# Mutations in a minibinder against a head decoration protein

The target was a head decoration protein from Comamonadaceae, possibly a single domain of the full protein. Its binding site spanned several strands, the neighboring loops and part of a helix.

Target sequence: MQSCCNAAGVTRDVFTPDDLIVGDHVQTTEALLTGGVAYARGDLLGVDATNTVSLVADPANAKYIMPFTLTAAEATAHAATGNQLQFYSQGEFAQDRVKLAGVALTAPQIVAAKAALGPQKIELRRVL

Starting binder, 74 residues: GKSLENITIKEFKRAVKRAYKKEGPKSANANNYEQLLLIAKEAKSEKEFKIIMRAFGKSPKIRKALKALGVDLQ

All structures and effects on binding were computed rather than measured, and may be mistaken.

At the start, the binder's second helix ran along target F68, T69, L70 and N83 to Q86, while its third helix lay against target I21, V26, T28 and P67. Each step mutated the running best, initially the starting design, and was compared with it. Target residues are always labeled as such; all others belong to the binder.

Step 1. E34→N/E48→Y was predicted to destabilize the complex. E48 had formed a salt bridge with target R41 and hydrogen bonds to the backbone of target L20 and I21, whereas tyrosine only grazed target F15 and T16. Position 34 remained at the fringe, near target H78. A bulky ring may have fitted poorly at 48, although the two mutations were not separated.

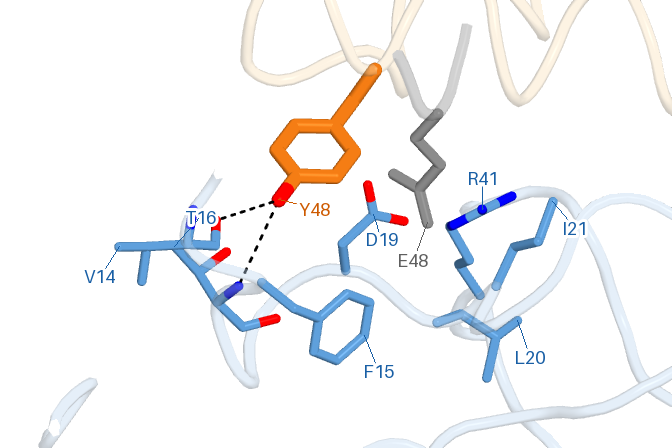
E48→Y, with the old side chain in gray, the new one in orange, and target residues including F15, T16, L20, I21 and R41 in blue. Here and below, any dashes link polar atoms that lie close in one sampled model; a bond that most other predictions lack is treated as absent in the text.

Step 2. T8→S/E42→S left computed binding about the same and was not kept. Position 8 had no steady contact with the target. E42 had rested against target R41, F68 and T69 and hydrogen-bonded to the last of these. Serine reached only target R41, but its new hydrogen bond there may have offset the missing contacts.

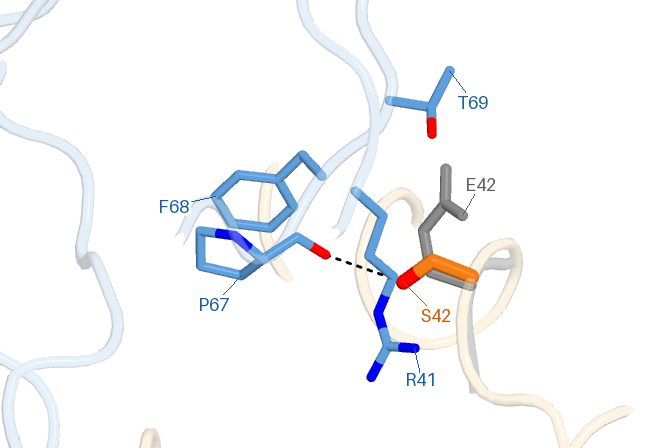
E42→S beside target R41, P67, F68 and T69.

Step 3. E42→L gave a predicted loss. Leucine touched only target R41 and could not replace the hydrogen bonds to target T69. Nearby, E48 lost its bonds to the target backbone, and new hydrogen bonds from K58 and S59 evidently did not compensate. Together with the serine result, this suggested that position 42 was better served by a hydrogen-bond acceptor than by a hydrocarbon.

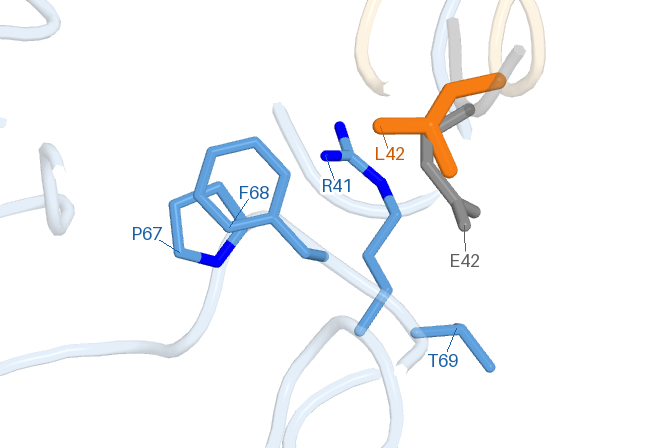
E42→L beside target R41, P67, F68 and T69.

Step 4. With E42→K/K47→R/S59→Q, computed binding went down sharply. K42 kept a hydrogen bond to the backbone of target T69 but brought a positive charge near target R41, a plausible source of repulsion, and E48 again lost its backbone bonds. R47 exchanged contact with target F15 for a salt bridge to target D19, while Q59 bonded to the backbone of target T28 instead of to target E30. No single mutation could be blamed.

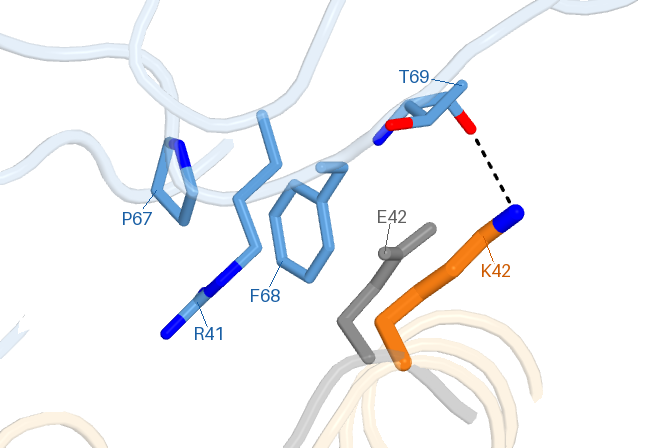
E42→K with target R41, P67, F68 and T69.

Step 5. The E42→I/K44→R/S59→R variant was expected to be a much weaker binder. Isoleucine lay against target R41, P67 and F68 without hydrogen bonding, and the backbone bonds made by E48 disappeared. R44 gained a salt bridge to target D18, and R59 moved its hydrogen bond from target E30 to the backbone of target T28. The result was consistent with a polar preference at 42, though replacing S59 may also have contributed.

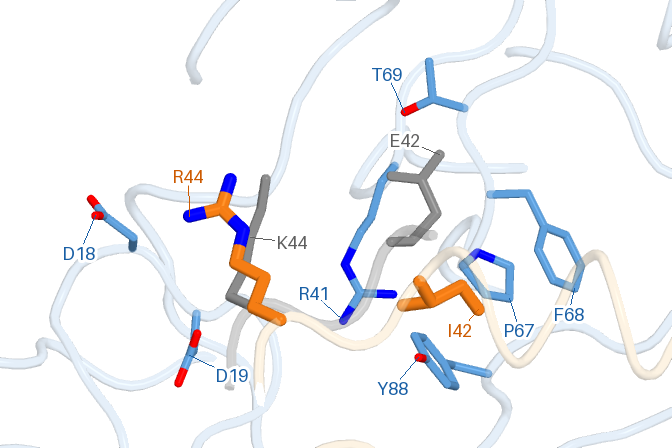
E42→I and K44→R among target D18, D19, R41, P67, F68 and T69.

Step 6. N31→D/L38→M/K47→D produced a predicted loss. D31 hydrogen-bonded to target N83 in place of the backbone of target Q84, and D47 no longer rested on target F15. Methionine preserved the contacts with target F68 and L70 and added target H78. The aspartates therefore seemed the likelier cause, perhaps because each gave up an existing interaction.

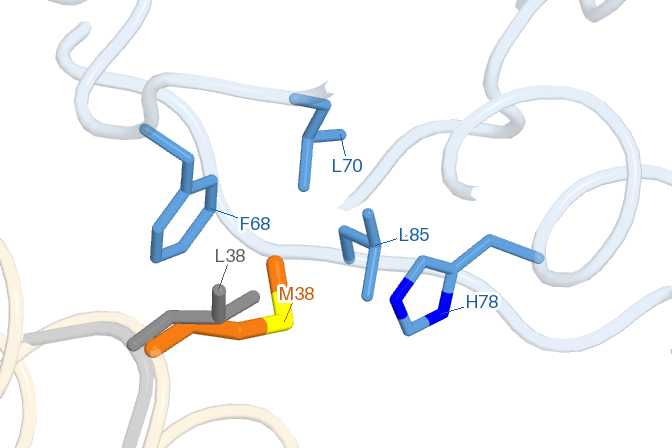
L38→M with target F68, L70, H78 and L85.

Step 7. K47→D/K61→R was predicted to destabilize the complex, so the starting design remained the running best. Arginine retained the salt bridge to target E30, whereas aspartate again lost contact with target F15. Its recurrence cast suspicion on D47: a short, negative side chain may be a poor match for a region containing target D13 and D24.

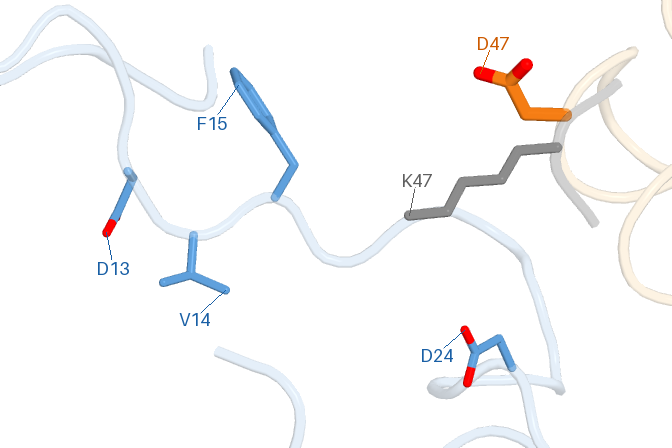
K47→D near target D13, V14, F15 and D24.

Step 8. E34→I/I51→M/F56→K led to a large predicted loss. The variant could not be placed reliably on the target, so its contacts were unknown. Beforehand, F56 had nestled among target T28, P67, F68 and Q86, I51 had touched target V26, and E34 had been peripheral. Putting a charge where an aromatic ring had packed was the most plausible cause.

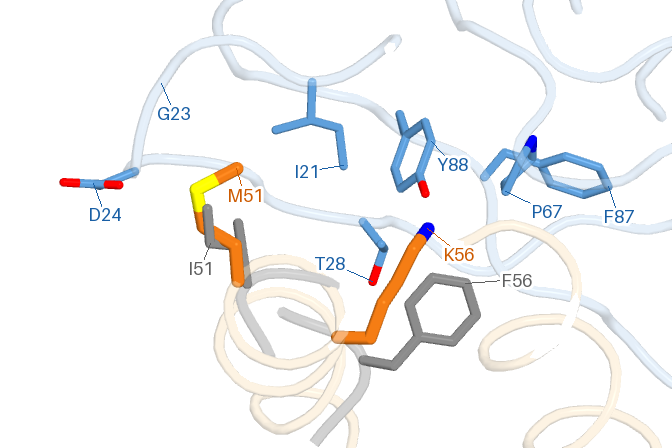
F56→K and I51→M, laid onto the earlier design's pose, near target I21, D24, T28, P67 and Y88.

Step 9. N31→H was predicted to stabilize the complex and became the running best. Histidine kept both the contact with target N83 and the hydrogen bond to the backbone of target Q84, and it also reached target L85. The predicted gain belonged to this mutation alone, probably because the ring added packing surface while still serving as a polar partner.

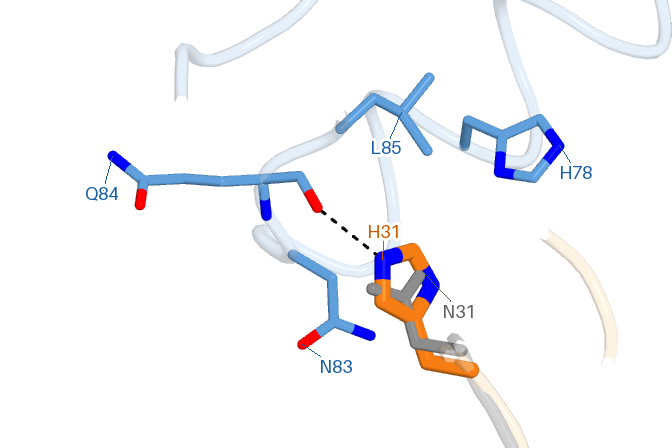
N31→H with target H78, N83, Q84 and L85.

Step 10. Under I52→D/I62→M, computed binding went up, and both mutations were carried forward. I52 had simply leaned on target I21. Aspartate kept that contact and added a salt bridge to target R41 and a hydrogen bond to target Y88, while I51 also settled against target I21. Position 62 only brushed target Q86 in either form. D52 was thus the likelier contributor, apparently engaging polar groups that isoleucine could not, although it was not tested alone.

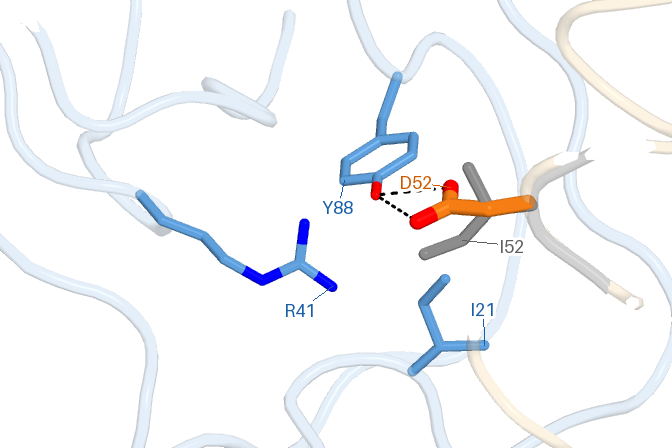
I52→D with target I21, R41 and Y88.

Step 11. K44→N/D52→V/A55→Q was expected to yield a weaker binder. Valine gave up the bonds to target R41 and Y88 and made only glancing contacts, and hydrogen bonds from E42 to target T69 and from S45 to target D19 also went. N44 bonded to target D18 and D19, and Q55 spread across target V26 to T28, but these additions apparently counted for less than the polar contacts removed.

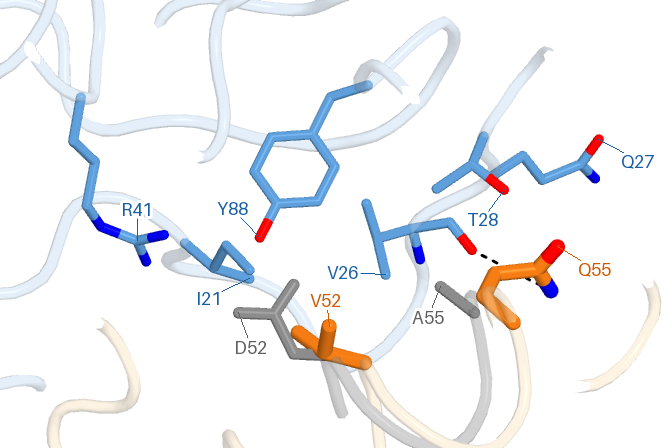
A55→Q and D52→V among target I21, V26, Q27, T28, R41 and Y88.

Step 12. E42→F/K44→P/D52→L was predicted to destabilize the complex severely. Phenylalanine covered the same target residues as glutamate, and leucine still touched target I21 and Y88, but their predecessors' hydrogen bonds and salt bridge were gone. Proline scarcely reached target D18, and E48 lost its backbone bonds. Nonpolar packing appeared to be a poor substitute for polar pairing around target R41.

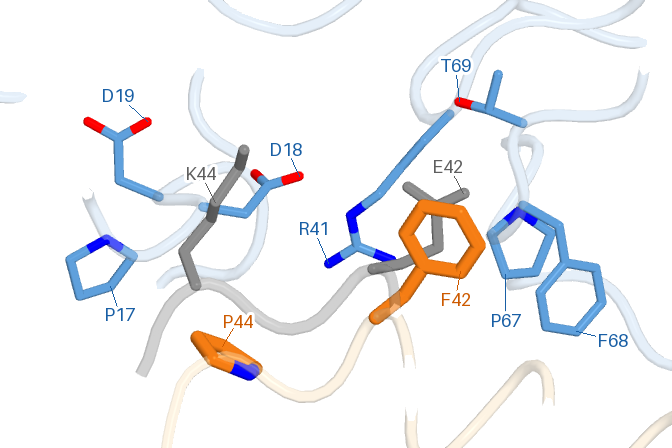
E42→F and K44→P near target P17, D18, R41, F68 and T69.

Step 13. For H31→L/L38→I/F56→L, computed binding went far down. L31 packed against the target but lacked the hydrogen bond to the backbone of target Q84, and I38 no longer reached target L70. L56 touched only target Q86, leaving target T28, P67 and F68. E42 also lost packing, while K47 gained some along target D13 to F15. Each mutation removed an interaction, so all three may have contributed.

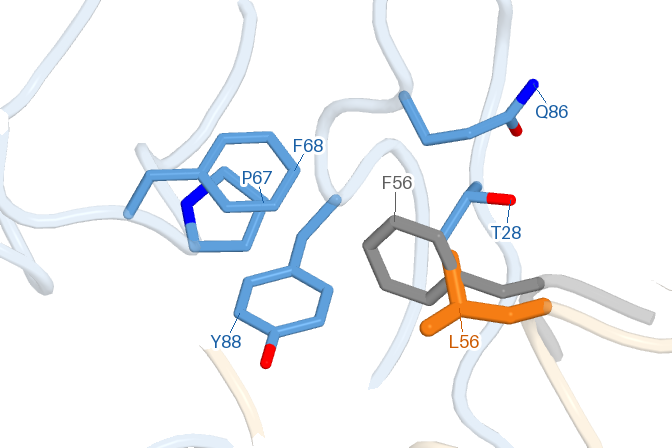
F56→L with target T28, P67, F68, Q86 and Y88.

Step 14. I51→F/D52→L/F56→Y resulted in a large predicted loss. F51 extended over target I21 and D24 to V26, and Y56 traded target P67 for target Y88 while adding a hydrogen bond to the backbone of target Q86. Leucine, however, abandoned the polar bonds of D52, and E42 and K44 lost contacts too. Removal of D52 probably mattered, but the contacts did not show whether the larger rings added to the cost.

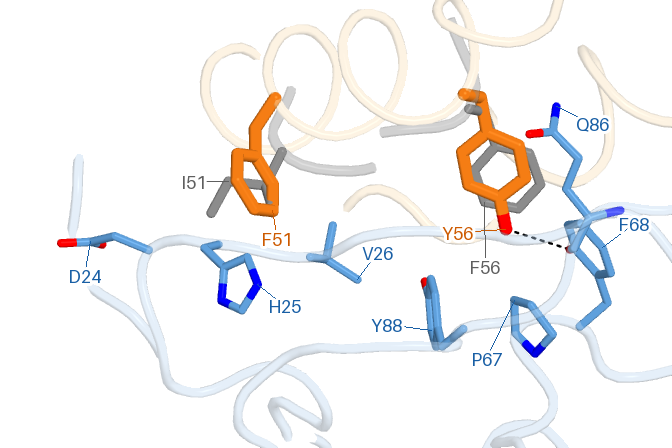
F56→Y and I51→F among target D24, H25, V26, P67, F68, Q86 and Y88.

Step 15. The H31→Q/K41→H variant was expected to be a weaker binder. Glutamine kept contact with target N83 but lost both target L85 and the backbone bond to target Q84. Position 41 gave up only a faint touch on target T69. The change at 31 was the more likely explanation, suggesting that shape mattered there as well as polarity.

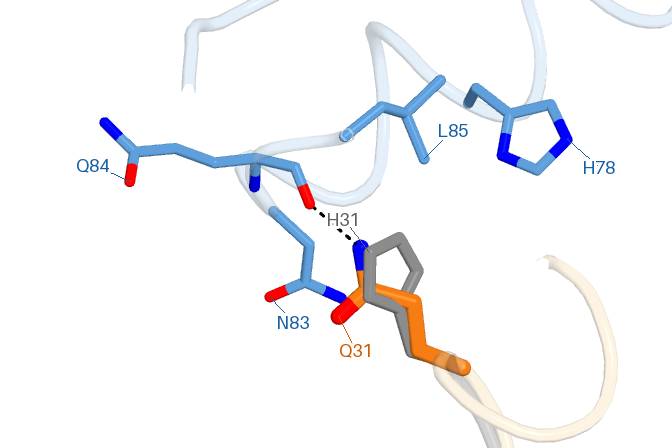
H31→Q with target H78, N83, Q84 and L85.

Step 16. K44→A/S45→Y/F56→N was predicted to destabilize the complex greatly. No dependable bound arrangement emerged, so the new contacts could not be read. K44 had touched target D18, and S45 had hydrogen-bonded to target D19. As in step 8, a polar replacement for F56 coincided with uncertain docking, which pointed to the ring as an anchor without proving it.

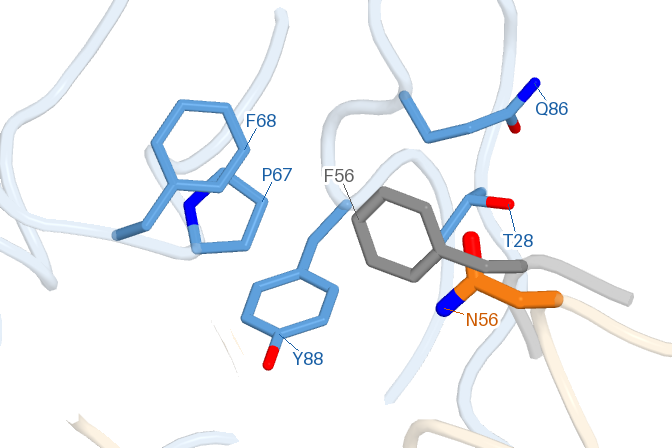
F56→N with target T28, P67, F68, Q86 and Y88.

Step 17. F12→L/Y33→F/E48→Q gave a predicted gain, and all three mutations entered the running best. The contacts did not explain it: positions 12 and 33 had no steady target partners, Q48 only skimmed target D18, D19, I21 and R41, and E42 and S45 each lost a hydrogen bond. Removing the negative charge beside target D19 may have outweighed the loss of the salt bridge and backbone bonds made by E48. Alternatively, the other mutations may have adjusted the binder's own packing.

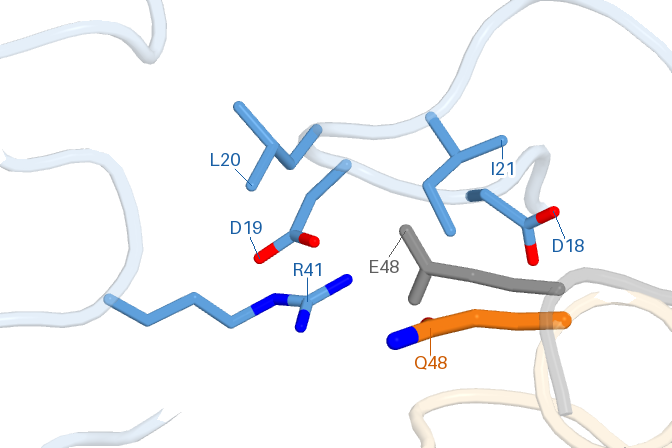
E48→Q with target D18, D19, L20, I21 and R41.

Step 18. E34→R made no appreciable difference to computed binding and was not kept. Both side chains only grazed target H78, so this position probably lay too far toward the rim for a charge reversal to matter.

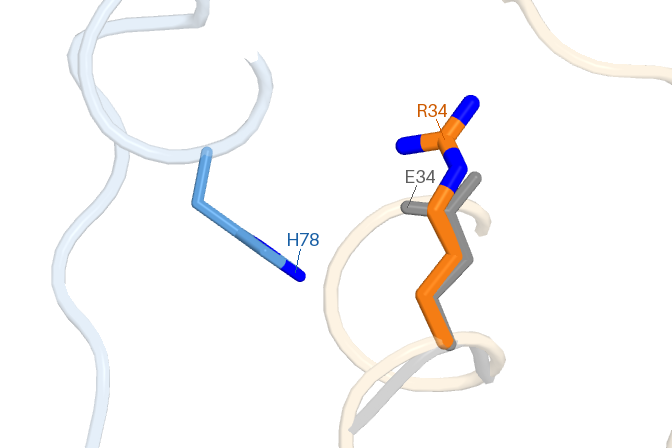
E34→R beside target H78.

The best design overall came from step 17 and carried F12→L/N31→H/Y33→F/E48→Q/I52→D/I62→M. It was expected to be a much stronger binder than the starting design, and its interface was modelled with confidence.

Final sequence: GKSLENITIKELKRAVKRAYKKEGPKSANAHNFEQLLLIAKEAKSEKQFKIDMRAFGKSPKMRKALKALGVDLQ

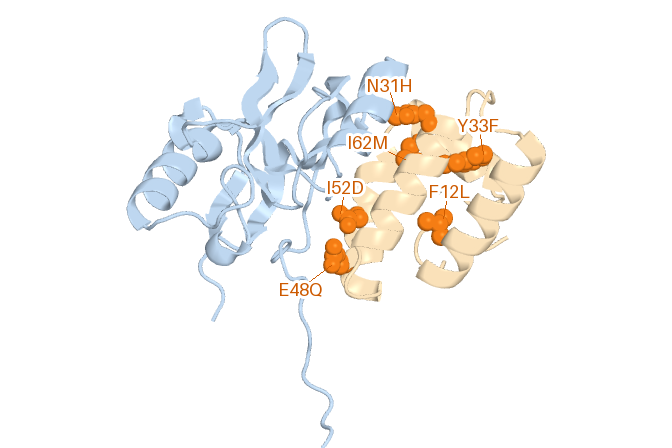
The final complex, with the target in pale blue, the binder in pale orange and the side chains that differ from the start as orange spheres.

Against this target, the predictions favored a hydrophobic center bordered by specific hydrogen bonds. Phenylalanine at 56 sat among target T28, P67, F68 and Q86, supported by L38 and I39 on target F68 and by I51 and A55 on target V26. On one side, histidine at 31 combined packing on target L85 with a backbone bond to target Q84, while Q35 bonded to the backbone of target Q86 and S59 to target E30. On the other, near target R41, the predictions favored polar side chains: aspartate at 52, whose bond to target Y88 persisted in the final model although its salt bridge did not, and glutamate or serine at 42. Neutral glutamine was accommodated at 48, beside target D19.

The predictions disfavored replacing F56, especially with a polar residue, as well as hydrophobic residues at 42 or 52, lysine at 42, aspartate at 47 and tyrosine at 48. Of these preferences, only the benefit of histidine at 31 and the cost of leucine at 42 were isolated by single mutations; the rest were inferred from mutations made together.